The target is the BTB/POZ domain-containing protein KCTD9 from Paenibacillus.

Target sequence: MSKKKKTMAIEAPILPIELPVLEQTELQSHAFFEMGIIQDCVWDGQQARKVIFDKIIFKNVTFTETALNEVELTDVIFDKCDLSNADFSDAIIHRTVFKNCKMIGMNLTGATLRNMIWKDNLADYSNFRMSDMKQVSFQDNSMGKSDFSFAKLQKLELFQCQIDQAQFSNTKLAGLDLSTCEFNGIAVAPEDLKDCVISREQAYVFVALFGLILKE

Starting nanobody, numbered sequentially along the chain: EVQLVESGGGLVQAGGSLRLFCAASGFDVEYSFTAWLRQAPGKRREWVADILLFEFTYYADSVKDRFTISRDNAKNTVSLQMNSLKPEDTAIYFCARSDRFDFSTMGGDLSLYAYWGQGTQVTVSS

The predicted pose of the binder on its target:
């Protein structure tokens, strides 16, 4: 009876009523940042493994080409940040929001993603290969040529995203609704499309998968 | 402790405008999922609008382009500007908070709202 309890309900970040602005230095492996706002900070080109951010709001912070391998994020907000070419491979991320971020080429390979909202981001070429997503919503993002290959997608929503030339190779799309997204092509295998929802206007994209030739 | 107190309701002529306010305490409206809902006489409570983190706003189709939800982070209040009011908008309006949001229902799943104000009456005469 409760099969529709596979809801897309996404848990919000759990944040205290007031958070102090933290003064920041260089990132160090195994550092633990807790209970604060980090703003107007330049953390470009840094390398640190297994950093933990717990209850942190990032405002106008840059991480361009910064490696934060195995970073753990819990109850975090990124607002107006630049994560272009940042490496968050093997991250564990819970109850985290990315809004108005530049994330071109960001690497999330192998990440575990839970209860996330991604809204209004420029995330072309972003890499989610081998990621494991549950209760994740992408809203109004540019994600052209993004890579979701070998991913596990459970309770994922893509709403009004640009995903032209996105890769879904070896990724099951059952239950995923693409009907609000914009694309002229995506990479996907026919066997992975069962129960994927598309609009009538998108059907032409999939014709070639079945050996049909679309005449102009 | 979480509290929500609505104000600004009243009687207004059709075509008129009214602004509702929700004063919040015990949480920060800037980083929360806050909504306005309404209950017309004899009807079930229904979602009207919500405002999420960083001012993500969503509206029920019946009020889209007439109502605007906003918040004032300094005063920790959420407001609902209601324009072009119709007699069908007559209802008790509630401010509510959720710790979760479901984009497939957009706020229409009322079971997600854990905290409610007592409501403010809006009456639109023809």
């Amino acid at each position: 009876m409760s099969k529709k309890k596979k809801t897309m309900a996404i848990e919000a970040p759990i944040l205290p009523i007031e958070l102090p602005v933290l003064e920041q230095t260089e990132l160090q492996s195994h550092a633990f940042f807790e209970m604060g706002i980090i703003q107007d900070c330049v953390w470009d080109g840094q390398q640190a493994r297994k950093v933990i951010f717990d209850k942190i709001i990032f405002k106008n912070v840059t991480f361009t080409e910064t490696a934060l391998n195995e970073v753990e994020l819990t109850d975090v907000i990124f607002d107006k940040c630049d994560l272009s070419n940042a490496d968050f491979s093997d991250a564990i991320i819970h109850r985290t929001v990315f809004k108005n971020c530049k994330m071109i080429g960001m690497n999330l390979t192998g990440a575990t993603l839970r209860n996330m909202i991604w809204k209004d981001n420029l995330a072309d070429y972003s890499n989610f290969r081998m990621s494991d997503m549950k209760q994740v919503s992408f809203q109004d993002n540019s994600m052209g040529k993004s890579d979701f290959s070998f991913a596990k997608l459970q309770k994922l929503e893509l709403f009004q995203c640009q995903i032209d030339q996105a890769q879904f190779s070896n990724t099951k799309l059952a239950g995923l609704d693409l009907s609000t997204c914009e694309f002229n092509g995506i990479a996907v295998a026919p066997e992975d499309l069962k129960d994927c929802v598309i609009s009538r206007e998108q059907a032409y994209v999939f014709v070639a998968l079945f050996g049909l030739i679309l005449k102009e | 402790e979480v509290q929500l107190v609505e104000s600004g309701g009243g009687l207004v002529q059709a075509g008129g405008s009214l602004r509702l306010f929700c004063a919040a305490s015990g949480f920060d409206v800037e980083y929360s999922f806050t909504a306005w809902l309404r209950q017309a006489p004899g009807k079930r409570r229904e979602w009207v609008a919500d405002i999420l983190l960083f001012e993500f706003t969503y509206y029920a189709d019946s009020v889209k382009d007439r109502f605007t939800i906003s918040r004032d982070n300094a005063k920790n209040t959420v407001s609902l500007q209601m324009n072009s009011l119709k007699p069908e908008d007559t209802a008790i309006y509630f401010c509510a908070r959720s710790d979760r949001f479901d984009f497939s229902t957009m706020g229409g799943d009322l079971s997600l709202y854990a905290y409610w104000g007592q409501g403010t009456q809006v009456t639109v005469s023809s």

All structures and effects described here are computed predictions, and none has been checked by experiment.

Round 1. What do E30Y, Y31R and Y58N do to the starting nanobody?

Prediction: The variant is expected to bind far more weakly. Binder Y31, in CDR1, originally rests against target L15, I57 and I77 and hydrogen-bonds to K59, while the other two positions are peripheral. Arginine may suit that hydrophobic patch poorly, but the variant has no reliable bound structure and no mutation is isolated.

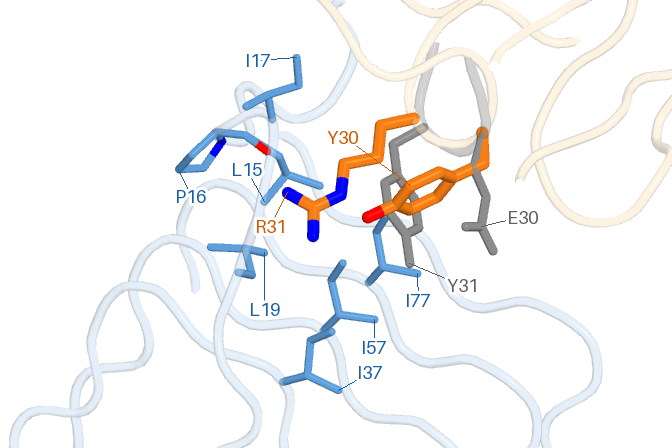
Y31R and E30Y overlaid on the parent's pose near target L15, I57 and I77, with old side chains gray, new ones orange and target residues blue. These views use one predicted model apiece and draw its polar contacts as dashes; the text follows the consensus of the predictions, so the two can differ.

Round 2. How do D99E and D102L in CDR3 compare with the start?

Prediction: A large loss of affinity is expected. Binder D99 pairs backbone to backbone with target A12, while binder D102 lies against target M8 and A9 and hydrogen-bonds to the M8 backbone. A leucine side chain cannot make that bond, which may contribute, although the variant's placement is uncertain.

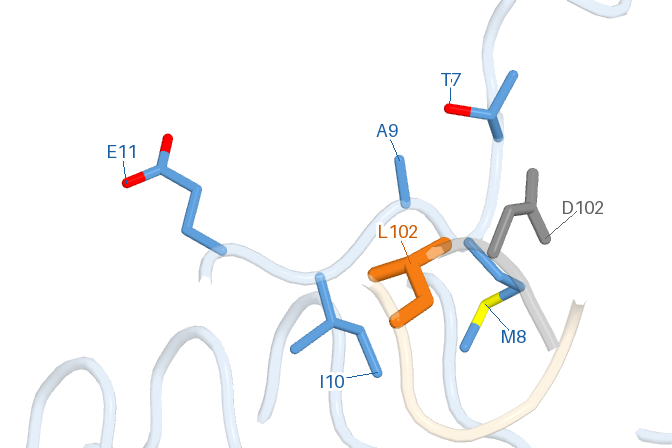
D102L overlaid on the parent's pose beside target T7 to E11.

Round 3. What follows from pairing F101Y with D102G?

Prediction: This pair is predicted to impair binding severely. Binder F101 shares a backbone hydrogen bond with target I10, which tyrosine could in principle keep. Glycine removes the neighboring aspartate side chain and may loosen CDR3, but without a dependable model of the complex the cause stays open.

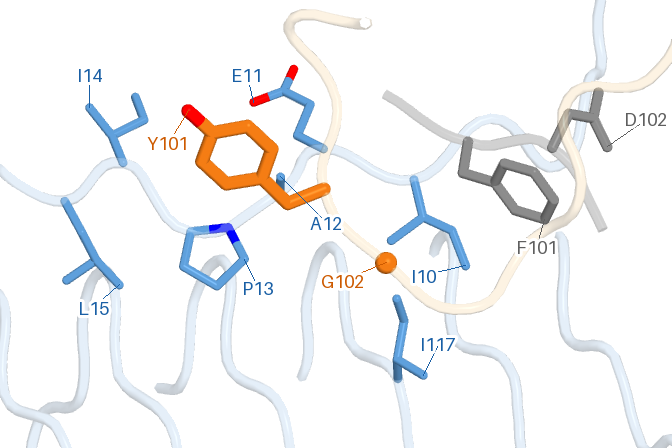
F101Y and D102G overlaid on the parent's pose near target I10, A12, P13 and I117.

Round 4. What happens with D28S, F54I and R100Y?

Prediction: The nanobody is predicted to bind much more tightly. Binder Y100 keeps arginine's contacts with target I10 and E11 and adds A9. In CDR2, I54 retains target K99 but gives up I77 and D79, while binder position 28 only grazes target I17 either way. Broader packing by the tyrosine ring may help, though the three effects cannot be separated. This variant becomes the parent sequence.

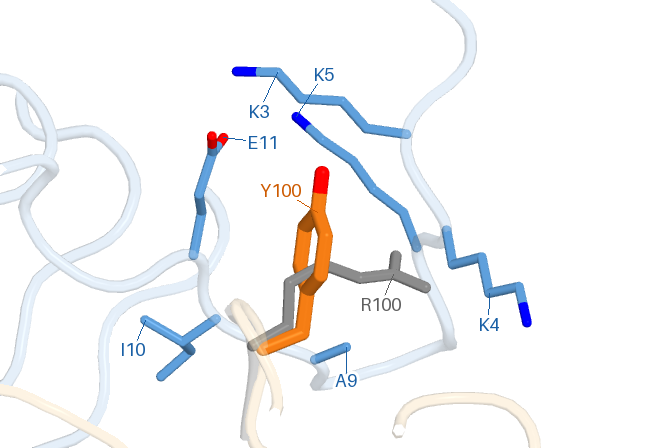
R100Y with target A9, I10 and E11.

Round 5. How does this parent respond to F33S, I54L and F103R?

Prediction: It is expected to bind worse. Binder S33 loses the contacts with target A12 and I117, which binder F101 takes over. Binder R103 leaves target I10, I117, S137 and Q139 for a salt bridge with E157 and contact with F159, and binder L54 adds a backbone hydrogen bond to target K99. The new interactions apparently fail to repay the lost packing.

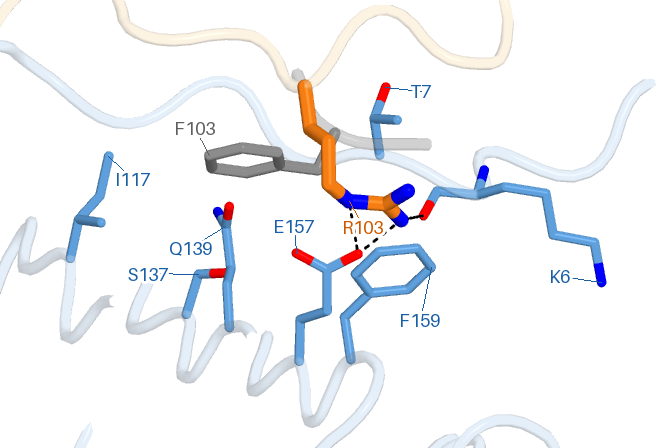
F103R among target I117, Q139, E157 and F159.

Round 6. What is the effect of F56N, F101H and F103L?

Prediction: Together they are expected to reduce affinity sharply. In the parent, F56 leans on target K119, F101 bonds to the backbone of target I10, and F103 covers the site around target I117. Replacing three phenylalanines may remove too much hydrophobic surface, but the new contacts cannot be modelled reliably.

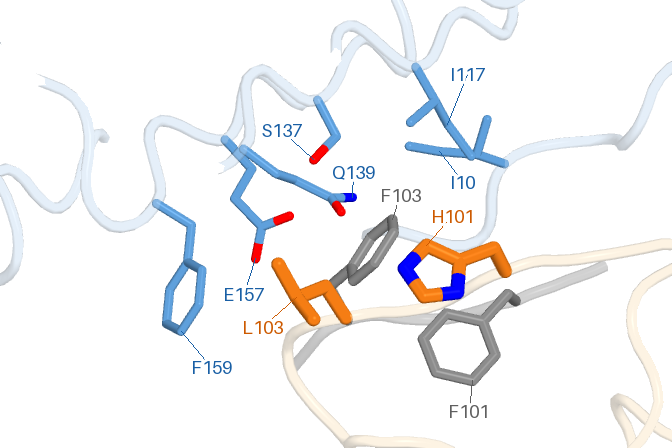
F103L and F101H near target I10, I117 and Q139.

Round 7. What does F103L do alone?

Prediction: It brings a large predicted loss. Leucine keeps target Q139 but abandons I10, I117 and S137 for E157 and F159. Being hydrophobic therefore seems insufficient here, and the site probably favors the size and flat shape of the phenyl ring.

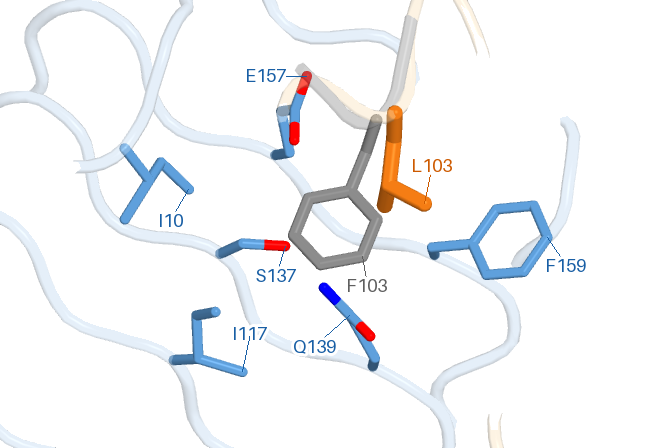
F103L with target I10, I117, S137, Q139, E157 and F159.

Round 8. How do F33Q, I54V and D102G fare?

Prediction: The variant is predicted to bind far worse. In the parent, F33 contacts target A12 and I117, I54 meets target K99, and D102 lies along target M8 and A9. All three mutations could erode packing, though no clear binding mode emerges. Each variant replacing binder D102 has fared badly, but always with other mutations present.

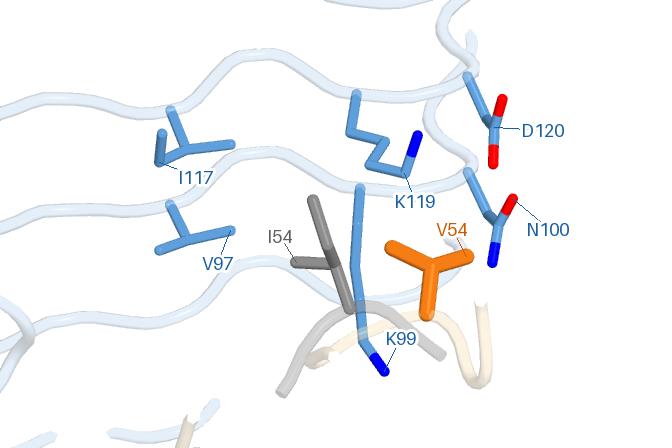
I54V near target V97, K99 and N100.

Round 9. What about F103K?

Prediction: Binding is predicted to be much weaker. The lysine variant cannot be placed on the target with any certainty. A flexible, charged chain is presumably a poor substitute for a ring lying against target I10 and I117, consistent with the leucine and arginine results.

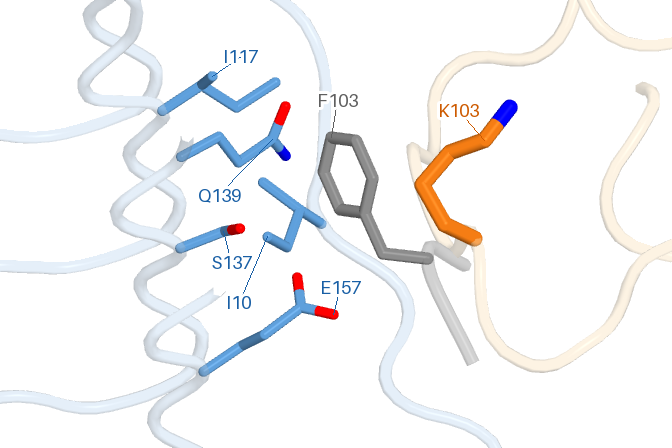
F103K near target I10, I117, Q139 and E157.

Round 10. What does S111G in CDR3 change?

Prediction: It is expected to reduce affinity greatly. Binder S111 only brushes target K6, and glycine makes no lasting contact, so local contacts do not explain the size of the loss. Elsewhere, binder F101 replaces F33 against target A12 and I117, and binder F103 loses target I10. Glycine's flexibility may let the loop rearrange.

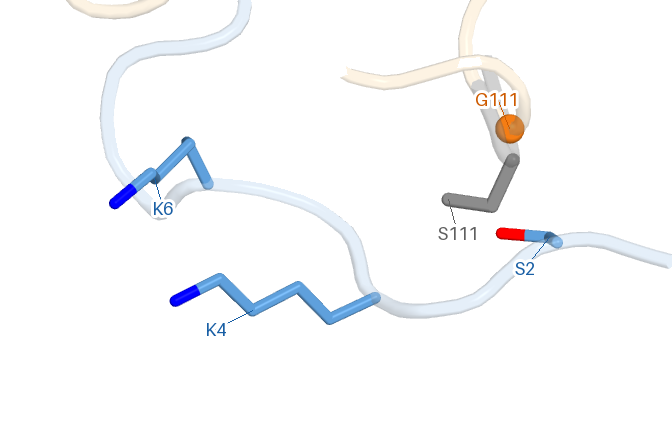
S111G with target S2, K4 and K6.

Round 11. How does Y31V compare with the parent sequence?

Prediction: The mutation is predicted to impair binding. Valine still touches target L15 and I77, but loses I57 and the hydrogen bond to K59. Tyrosine probably fits better because it offers both a longer hydrophobic reach and a polar tip.

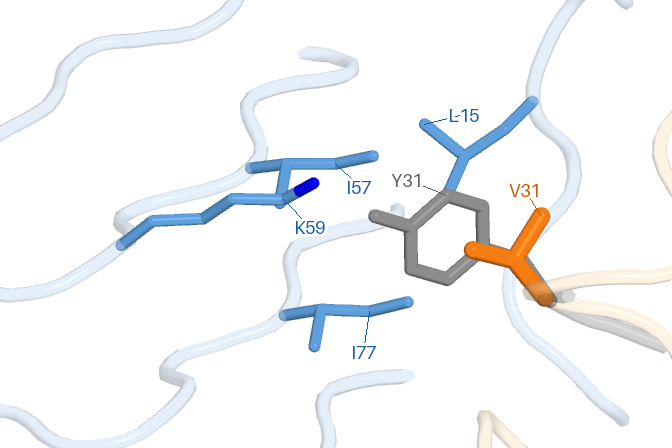
Y31V with target L15, I57, K59 and I77.

Round 12. What comes of F56D in CDR2?

Prediction: This variant is predicted to bind better. Where phenylalanine simply rests against target K119, aspartate keeps that contact and forms salt bridges with K99 and K119. These attractions appear to outweigh repulsion from nearby target D120. Meanwhile, binder L53 gains target I117, binder F101 takes over target A12 and I117 from binder F33, and binder Y31 loses target L15. F56D joins the parent sequence.

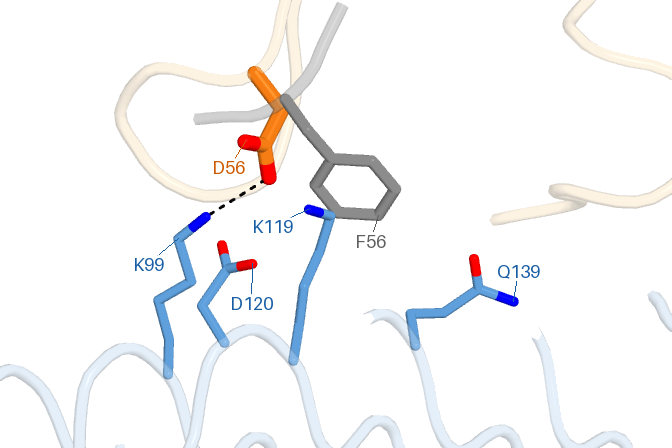
F56D with target K99, K119 and D120.

Round 13. What happens with D56S at the same position?

Prediction: The result is a predicted loss. Serine stays against target K119, but both salt bridges disappear, suggesting that the negative charge matters beyond being small and polar. Other contacts shift too, with binder F33 returning to target A12 and I117. The parent keeps D56.

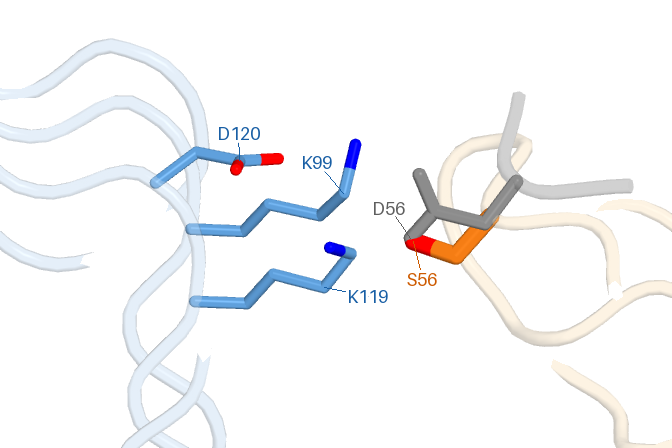
D56S with target K99, K119 and D120.

Round 14. What do E55S and M106D do together?

Prediction: They are expected to enhance affinity. Binder E55 only skims target K99 and N100, and serine makes no persistent contact. Binder M106 has no regular partner, whereas D106 forms a salt bridge with target K6. Binder F103 also gains packing and a backbone hydrogen bond with target T7, binder F101 reaches target V97, and binder L53 loses target I117. The salt bridge may anchor CDR3, though neither mutation is tested alone. Both enter the parent sequence.

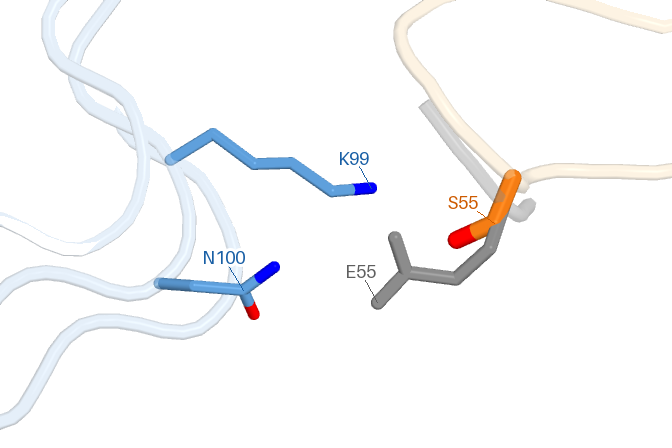
E55S beside target K99 and N100.

Round 15. How do Y58N and F103Y affect this parent?

Prediction: The nanobody is predicted to bind much more weakly. Binder N58 lacks tyrosine's hydrogen bond to target K5. Binder Y103 keeps target K119 and Q139 but loses T7 and I117, and its neighbors D102 and S104 let go of target A9 and T7, respectively. The added hydroxyl may displace the loop, but either mutation could be responsible. Neither is kept.

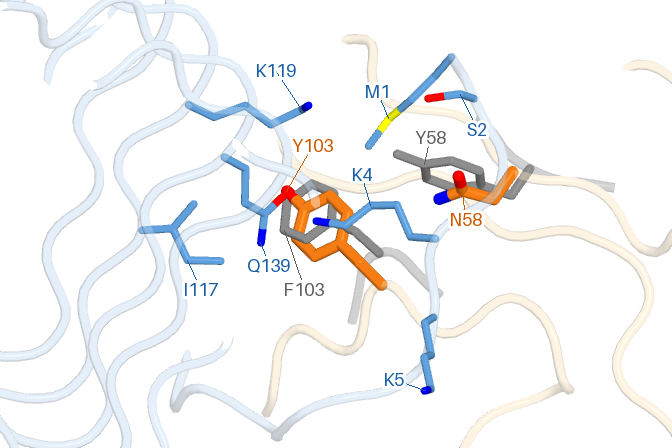
F103Y and Y58N with target K5, I117, K119 and Q139.

The best design overall comes from round 14. It carries D28S, F54I, E55S, F56D, R100Y and M106D, and is predicted to bind far better than the start.

Final sequence: EVQLVESGGGLVQAGGSLRLFCAASGFSVEYSFTAWLRQAPGKRREWVADILLISDTYYADSVKDRFTISRDNAKNTVSLQMNSLKPEDTAIYFCARSDYFDFSTDGGDLSLYAYWGQGTQVTVSS

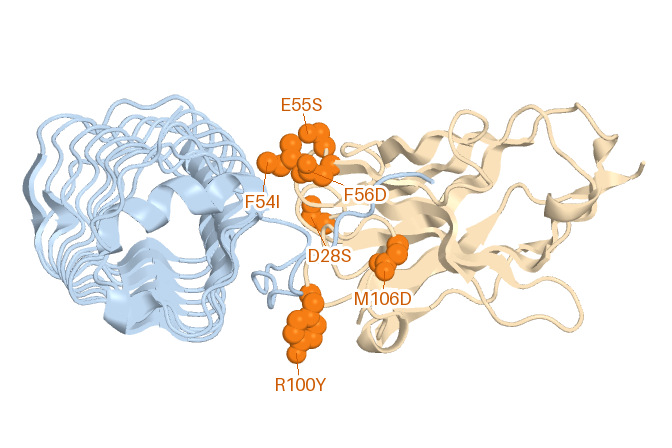
The whole final complex, with the target pale blue, the binder pale orange and side chains that differ from the start as orange spheres.

The predictions favor a binder whose CDR3 follows the target's N-terminal segment, with backbone hydrogen bonds from binder D99, F101 and T105 to target A12, I10 and K5, respectively. Aromatic side chains supply much of the packing: binder Y100 along target A9 to E11, binder F101 and F103 around target I117, and binder Y31 over target I57 and I77. Single mutations support F103 and Y31 most directly.

They also favor acidic side chains facing the target's lysines, with binder D56 bridging target K99 and K119 and, less certainly, binder D106 meeting target K6. They argue against replacing binder F103, shrinking Y31, removing the charge of D56 or putting glycine at position 111. Binder Y58 and D102 are also best kept, although that evidence comes only from combined mutations.